# Minibinder design against a GH18 domain-containing protein from Acrobeloides nanus

Target sequence: MALYVDYINVMTYEFHNFAQQNYTGFNSPLFGRKDDYPNETTSNIKDAVQYYVDNGMRKDQIIVGFPTFGRGWTLLSENDTGVHAPCIGKSNGTRYFGWGGGATYADICDMLSKGARRVFDNEAKVPYLVLGKQWFSYDDEESYQIKVYLFLHINSIGFSSIG

Starting binder sequence: MTKEEKVKAVMKLLLIFLKAEEQYQKNAGKPSDESLVKLRIRVTDDAYIVEITGPGGLSARLRLPKKED

Here is the predicted structure of the unmutated complex.
């Protein structure tokens, strides 16, 4: 099977969402976090890509997707807003994500303009926001720059090392 | 192109597509319940290929040489 695969599209998002867990988590973390639960230590972009490389895929067979949507929860309490914060369900519907649990980039910008607090996680290299009891994992200019920079430079180096 | 210039080019194009998505969704008059912009990167022997797709068949491809100036 792998010998006949030309490319694989790695879905490097949906690592955490409201359907999977009743606590906050990142949609598309670049790296793992020290506090990751034991069954989630590889639920991040770096480890997901490394899994395919370790199983015989060349880096030039791997296509990495970067999400332009966020995933969100409704927090149990406004006093506990970090990663792993307890939640009562998915986030409320937004202008462009009426079913809830998600947000477009425009929805995120709108919430920030209305006073949402942005927190950038220096381990996972992605932000989240808090607006009342609404909590969203998302990507923005800072996280995209870090992710794109990493892939543009690591793939070049890793290609030479593998070849 | 320098590494920084390559990243900047990708970001500029991505933001253009994100703005197009917002306008498309406003014109549709209803929530899409999905993101319409996809950013994907793949590598060839000598270049990075950045592909961005958006609403209404909008797409762009950016070829960035691996070699740095």

All structures and effects described here come from a computational model and remain predictions that have not been checked by experiment.

1. The mutant p.Leu18Arg/p.Asp45Asn is predicted to weaken binding relative to the starting design, which remains the working design. The binder's Leu18, in helix 1, packs against the target's Thr68 and Tyr105, while its loop residue Asp45 lies near the like-charged target residue Asp60. The mutant cannot be placed with confidence. A charged arginine may suit the leucine's site poorly, but the two changes are not tested separately.

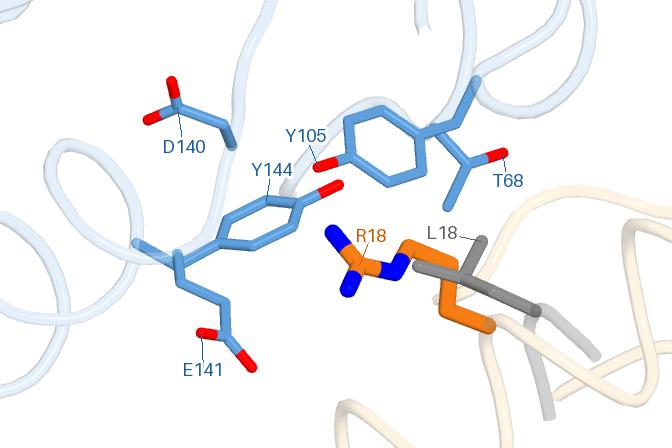
The p.Leu18Arg change, with the old side chain in gray, the new one in orange, and target residues including Thr68, Tyr105 and Tyr144 in blue. Only one of the repeated predictions is pictured each time, with dashes for its possible hydrogen bonds; the text follows the consensus of the predictions, so the two can differ.

2. With p.Leu39Val, predicted binding weakens, and the change is dropped. Leu39, in binder strand 1, hydrogen-bonds backbone to backbone with the target's Phe66 and packs against it. The mutant has no reliable pose; valine may be too short to cover the aromatic ring.

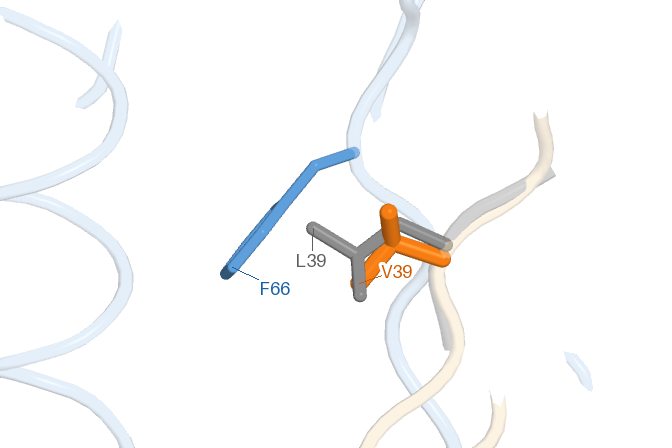
The p.Leu39Val change beside target Phe66.

3. The change p.Asp33Glu leaves predicted binding about the same and is not kept. In this binder loop, either acid hydrogen-bonds to the backbone of target Tyr96, Gly98 and Trp99 and rests against Phe97 and Trp99. The longer glutamate also packs against Gly98, with no evident benefit.

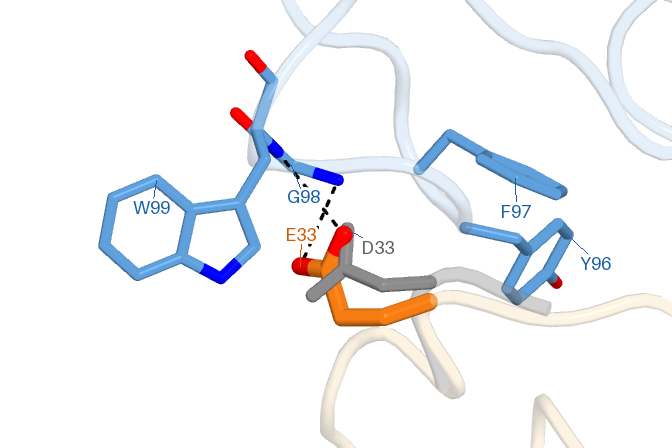
The p.Asp33Glu change with target Tyr96, Phe97, Gly98 and Trp99.

4. The mutant p.Val37Ile is predicted to strengthen binding and becomes the working design. Isoleucine keeps valine's packing against target Thr68, but the pose shifts, and this strand 1 residue now bonds through its backbone to target Phe66 instead of Thr68. In the binder's helix, Met11 reaches target Val148, Leu18 reaches Tyr144 and Gln25 gains a hydrogen bond to Thr104, while binder Ser32 loses its backbone bond to target Tyr96. The gain may come from this reseating as much as from the larger side chain.

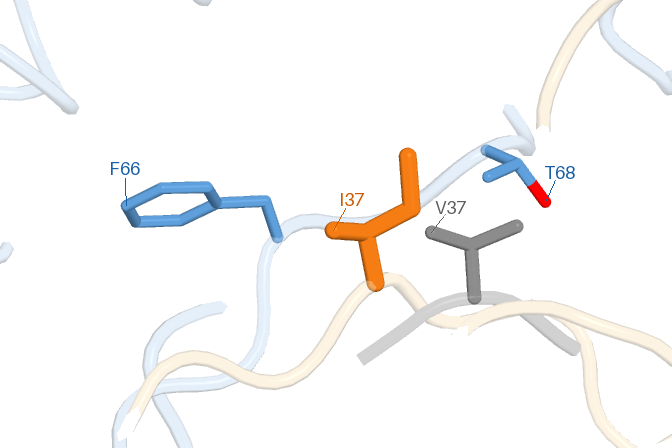
The p.Val37Ile change near target Phe66 and Thr68, with the old binder laid onto the new pose.

5. Binding is predicted to weaken sharply with p.Leu15Phe/p.Leu36Val, so neither change is kept. In the binder's helix, Phe15 adds target Tyr105 and Tyr144 to the leucine's contact with Glu141. In its strand, Val36 still touches target Tyr13 but trades Pro67 for Gly65. Binder Gln25 and Pro31 both lose target Thr104, which may outweigh the new aromatic contacts, though neither change can be singled out.

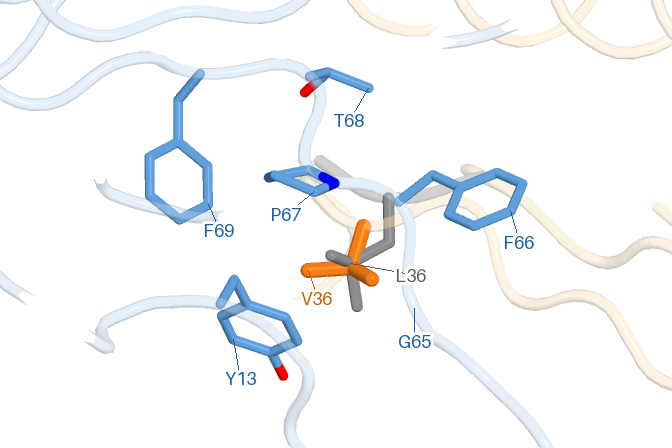
The p.Leu36Val change among target Tyr13, Gly65 and Pro67.

6. The change p.Ser35Pro is predicted to strengthen binding and joins the working design. In the loop just before binder strand 1, proline keeps serine's backbone bonding to target Thr68 and adds packing against Phe69. Binder Glu22 also comes to rest on target Tyr105. Proline's ring restricts the backbone, and so may hold the strand's entrance in a shape that fits the target.

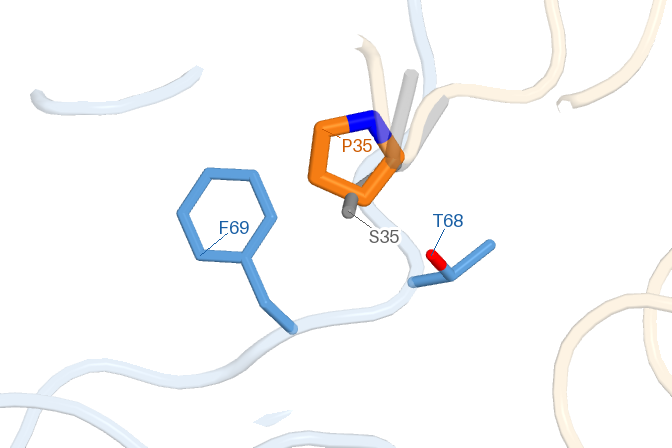
The p.Ser35Pro change beside target Thr68 and Phe69.

7. For p.Pro31Gly/p.Tyr48Thr, the prediction is much weaker binding, and the pair is discarded. The binder's loop residue Pro31 packs against target Thr104, whereas glycine makes no lasting contact. In binder strand 2, Tyr48 lies against target Ser156, while threonine only grazes Leu152. Binder Gln25 also loses target Ala106. Both changes remove side-chain surface, and glycine may loosen the loop, so either could be responsible.

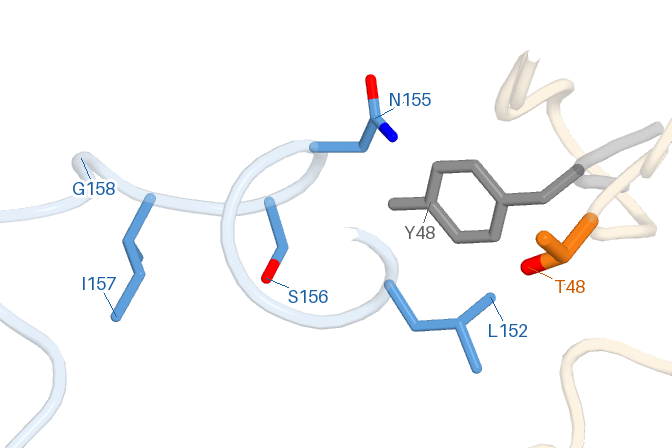
The p.Tyr48Thr change near target Leu152, Asn155 and Ser156.

8. The mutant p.Pro35Val is predicted to weaken binding greatly, so proline stays. Valine makes the same backbone bonds to target Thr68 and the same contact with Phe69, and these contacts do not explain the loss. Farther along the binder, Lys38 loses its hydrogen bond to target Asn9 as Arg40 gains one to Tyr7. Since proline outperforms both serine and valine, backbone shape probably matters more here than hydrophobic contact alone.

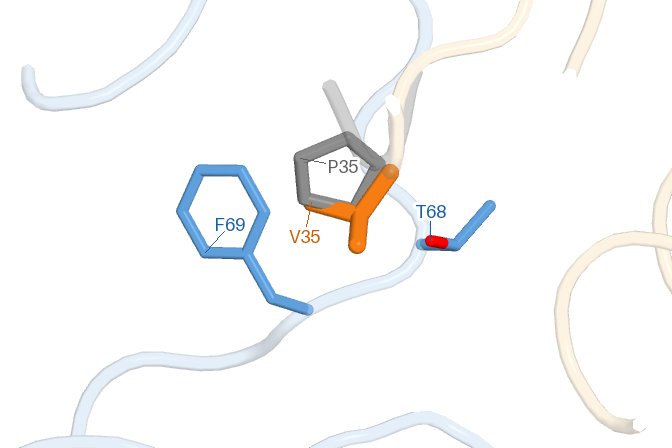
The p.Pro35Val change beside target Thr68 and Phe69.

9. With p.Lys38Leu, predicted binding weakens steeply, and the change is set aside. Lys38, in binder strand 1, lies against target Ile63 and hydrogen-bonds to Asn9. No dependable pose emerges for the mutant. Leucine could supply the packing but has no polar tip, which suggests that this site prefers a long side chain with both features.

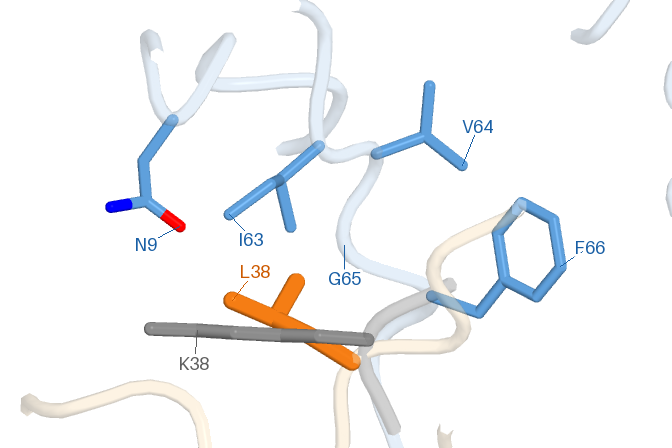
The p.Lys38Leu change near target Asn9 and Ile63, with the mutant laid onto the earlier design's pose.

10. The change p.Arg40Pro is predicted to weaken binding severely and is not adopted. The binder's Arg40 packs against target Ile63 and hydrogen-bonds to the backbone of Asp60. The mutant's placement is uncertain. Proline lacks arginine's reach and has no backbone NH, so within a strand it probably disturbs the sheet as well as removing these contacts.

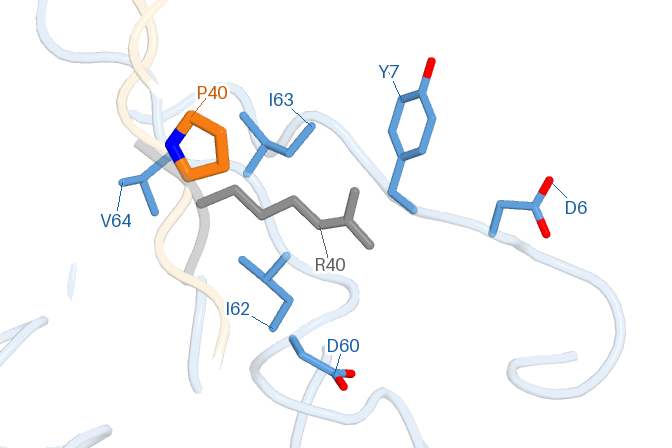
The p.Arg40Pro change near target Asp60 and Ile63, with the mutant laid onto the earlier design's pose.

11. The mutant p.Leu14His is predicted to weaken binding, leaving the working design as it is. Histidine keeps the leucine's contact from the binder's helix to target Tyr144 and adds Phe66, while binder Lys3 loses target His153. Burying a polar ring between these aromatic residues may cost more than the extra contact returns.

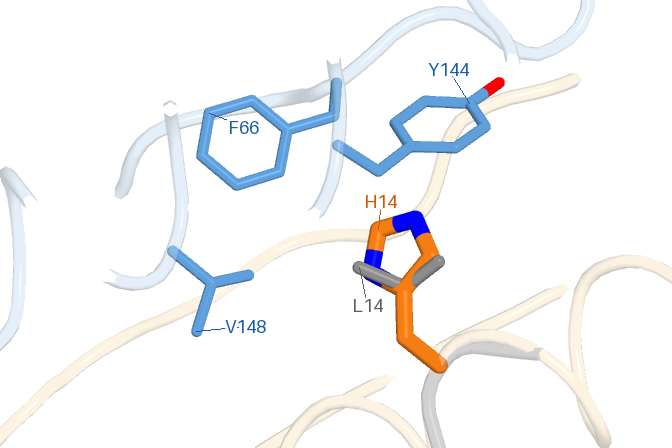
The p.Leu14His change with target Phe66, Tyr144 and Val148.

12. Much weaker binding is predicted for p.Leu39Arg, which is dropped. In the current pose, binder Leu39 pairs its backbone with target Val64 and packs against Phe66. The arginine mutant finds no trustworthy pose, plausibly because it brings a charge into a hydrophobic part of the interface.

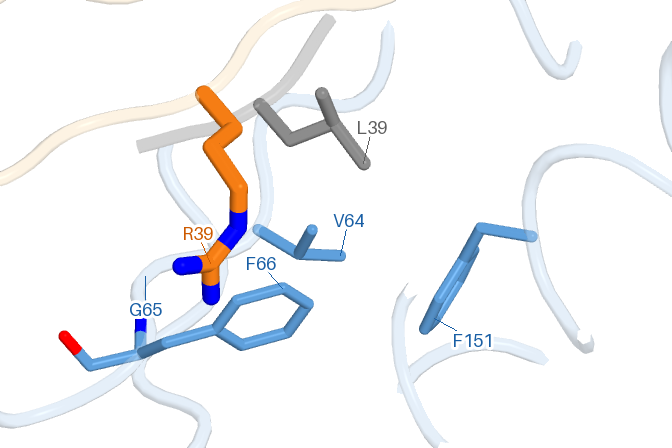
The p.Leu39Arg change near target Val64, Phe66 and Phe151, with the mutant laid onto the earlier design's pose.

13. Together, p.Leu14Ile/p.Ile41Thr are predicted to strengthen binding, and both enter the working design. Binder Ile14 stays nonpolar and keeps target Tyr144. In binder strand 1, the smaller Thr41 retains target Phe151 but gives up Leu152 and Asn155. Elsewhere, binder Glu21 gains a hydrogen bond to target Thr68, Val7 replaces Met11 against target Val148, and Met11 reaches target Glu141. The helix may sit better as a result, but the credit cannot be assigned to either change.

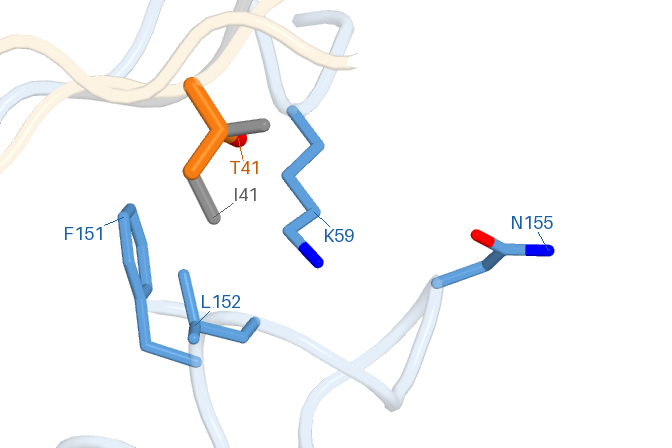
The p.Ile41Thr change near target Phe151, Leu152 and Asn155.

14. The change p.Tyr48Phe makes no real difference to predicted binding, and tyrosine is retained. Both rings pack against target Leu152, but only tyrosine can hydrogen-bond from its side chain to that residue's backbone. At this binder position the hydroxyl therefore appears dispensable.

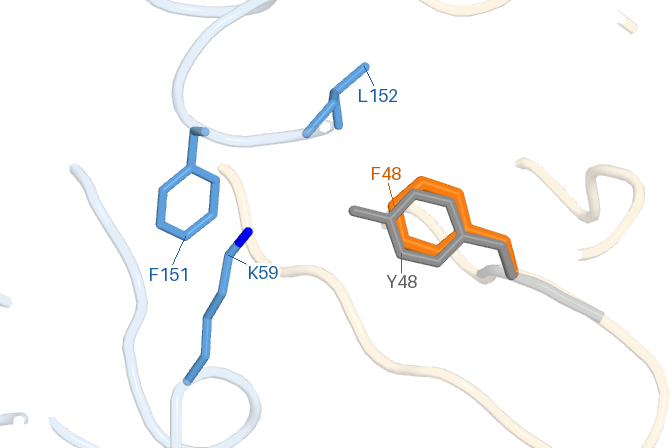
The p.Tyr48Phe change with target Lys59, Phe151 and Leu152.

15. The mutant p.Leu36Val/p.Val43Asn is predicted to weaken binding and is not carried forward. Binder Val36 again keeps target Tyr13 and exchanges Pro67 for Gly65, while neither residue at position 43 of strand 1 touches the target consistently. Binder Glu22, Gln25 and Ile37 lose contacts with target Cys109, Tyr105 and Tyr144, respectively. Shortening Leu36 is a plausible cause, as it also features in mutant 5, but it is not tested alone.

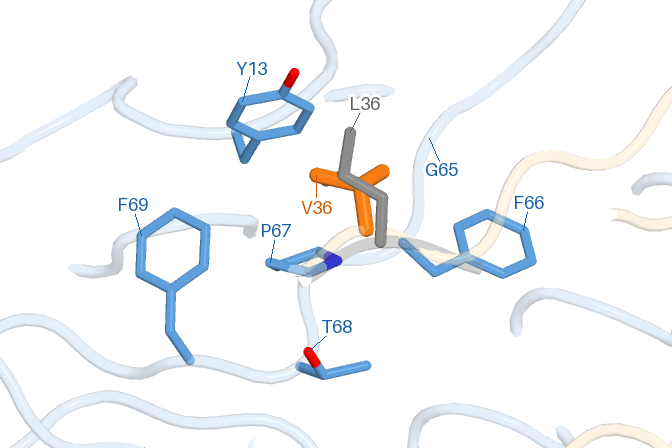
The p.Leu36Val change with target Tyr13, Gly65 and Pro67.

16. With p.Leu39Gln, binding is predicted to weaken greatly, so leucine stays. Glutamine preserves the binder's backbone pairing with target Val64 but loses the packing against Phe66 and Phe151. Together with the valine and arginine results, this suggests that the site needs both leucine's length and its nonpolar character.

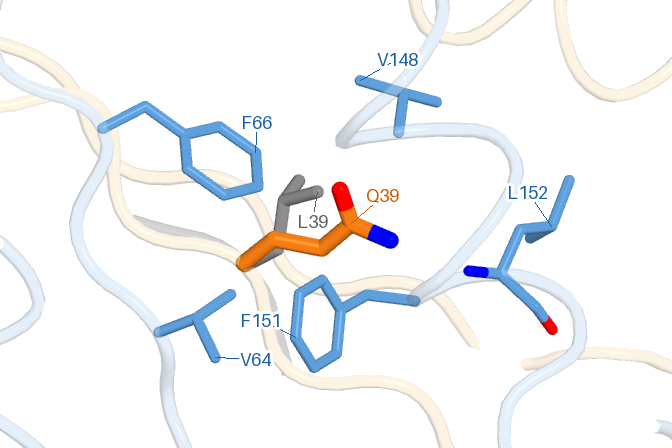
The p.Leu39Gln change with target Val64, Phe66 and Phe151.

17. The change p.Pro31Tyr is predicted to weaken binding and is discarded. The binder's Pro31 now nestles against target Tyr96, Phe97 and Thr104. Tyrosine loses Tyr96, and binder Gln25 loses its hydrogen bond to the backbone of target Tyr105. A compact, rigid proline may fit this loop better than a large aromatic side chain.

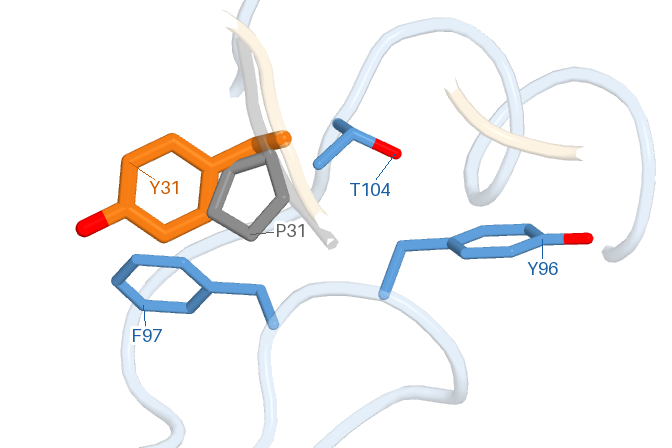
The p.Pro31Tyr change with target Tyr96, Phe97 and Thr104.

18. For p.Gln25Tyr, predicted binding weakens substantially, and the working design stands. From the binder's helix, Gln25 hydrogen-bonds to target Thr104 and to the backbone of Tyr105 and Ala106. Tyrosine packs against target Tyr96 and Thr104 but makes none of these bonds. The pose shifts, parting binder Leu18 from target Tyr144 and binder Glu21 from target Thr68. The glutamine amide probably anchors this end of the helix in a way the ring cannot.

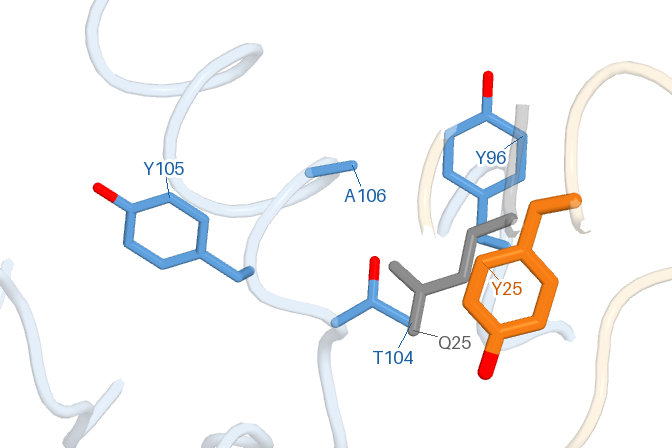
The p.Gln25Tyr change with target Tyr96, Thr104, Tyr105 and Ala106.

The best design overall is mutant 13, which carries p.Leu14Ile/p.Ser35Pro/p.Val37Ile/p.Ile41Thr. It is predicted to bind far more strongly than the starting design, and its interface is modelled with confidence.

Final binder sequence: MTKEEKVKAVMKLILIFLKAEEQYQKNAGKPSDEPLIKLRTRVTDDAYIVEITGPGGLSARLRLPKKED

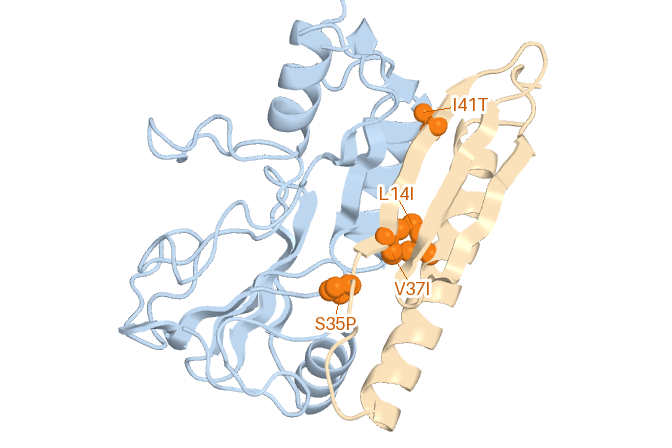
The final complex, with the target in pale blue, the binder in pale orange and the side chains that differ from the start as orange spheres.

Against this target, the predictions favor a binder that pairs a strand with target Val64, Phe66 and Thr68 and lays a helix across Tyr144 and Val148. On that strand, they favor isoleucine at 37 and leucine at 39, the latter covering target Phe66 and Phe151. Lys38 and Arg40 supply long side chains with polar tips over target Ile63. Proline suits binder loop positions 31 and 35. The helix does best with an aliphatic residue at 14 and glutamine at 25, bonding to target Thr104 through Ala106. Either tyrosine or phenylalanine serves at binder position 48, against target Leu152. Support for binder Leu15, Leu18, Leu36 and Thr41 is less certain, since it comes only from paired changes.

The predictions disfavor shorter, polar or charged residues at binder position 39, histidine at 14, valine at 35, leucine at 38, proline at 40, and tyrosine at 25 or 31. An added contact is no guarantee of stronger predicted binding, particularly when hydrogen bonds or packing are lost elsewhere.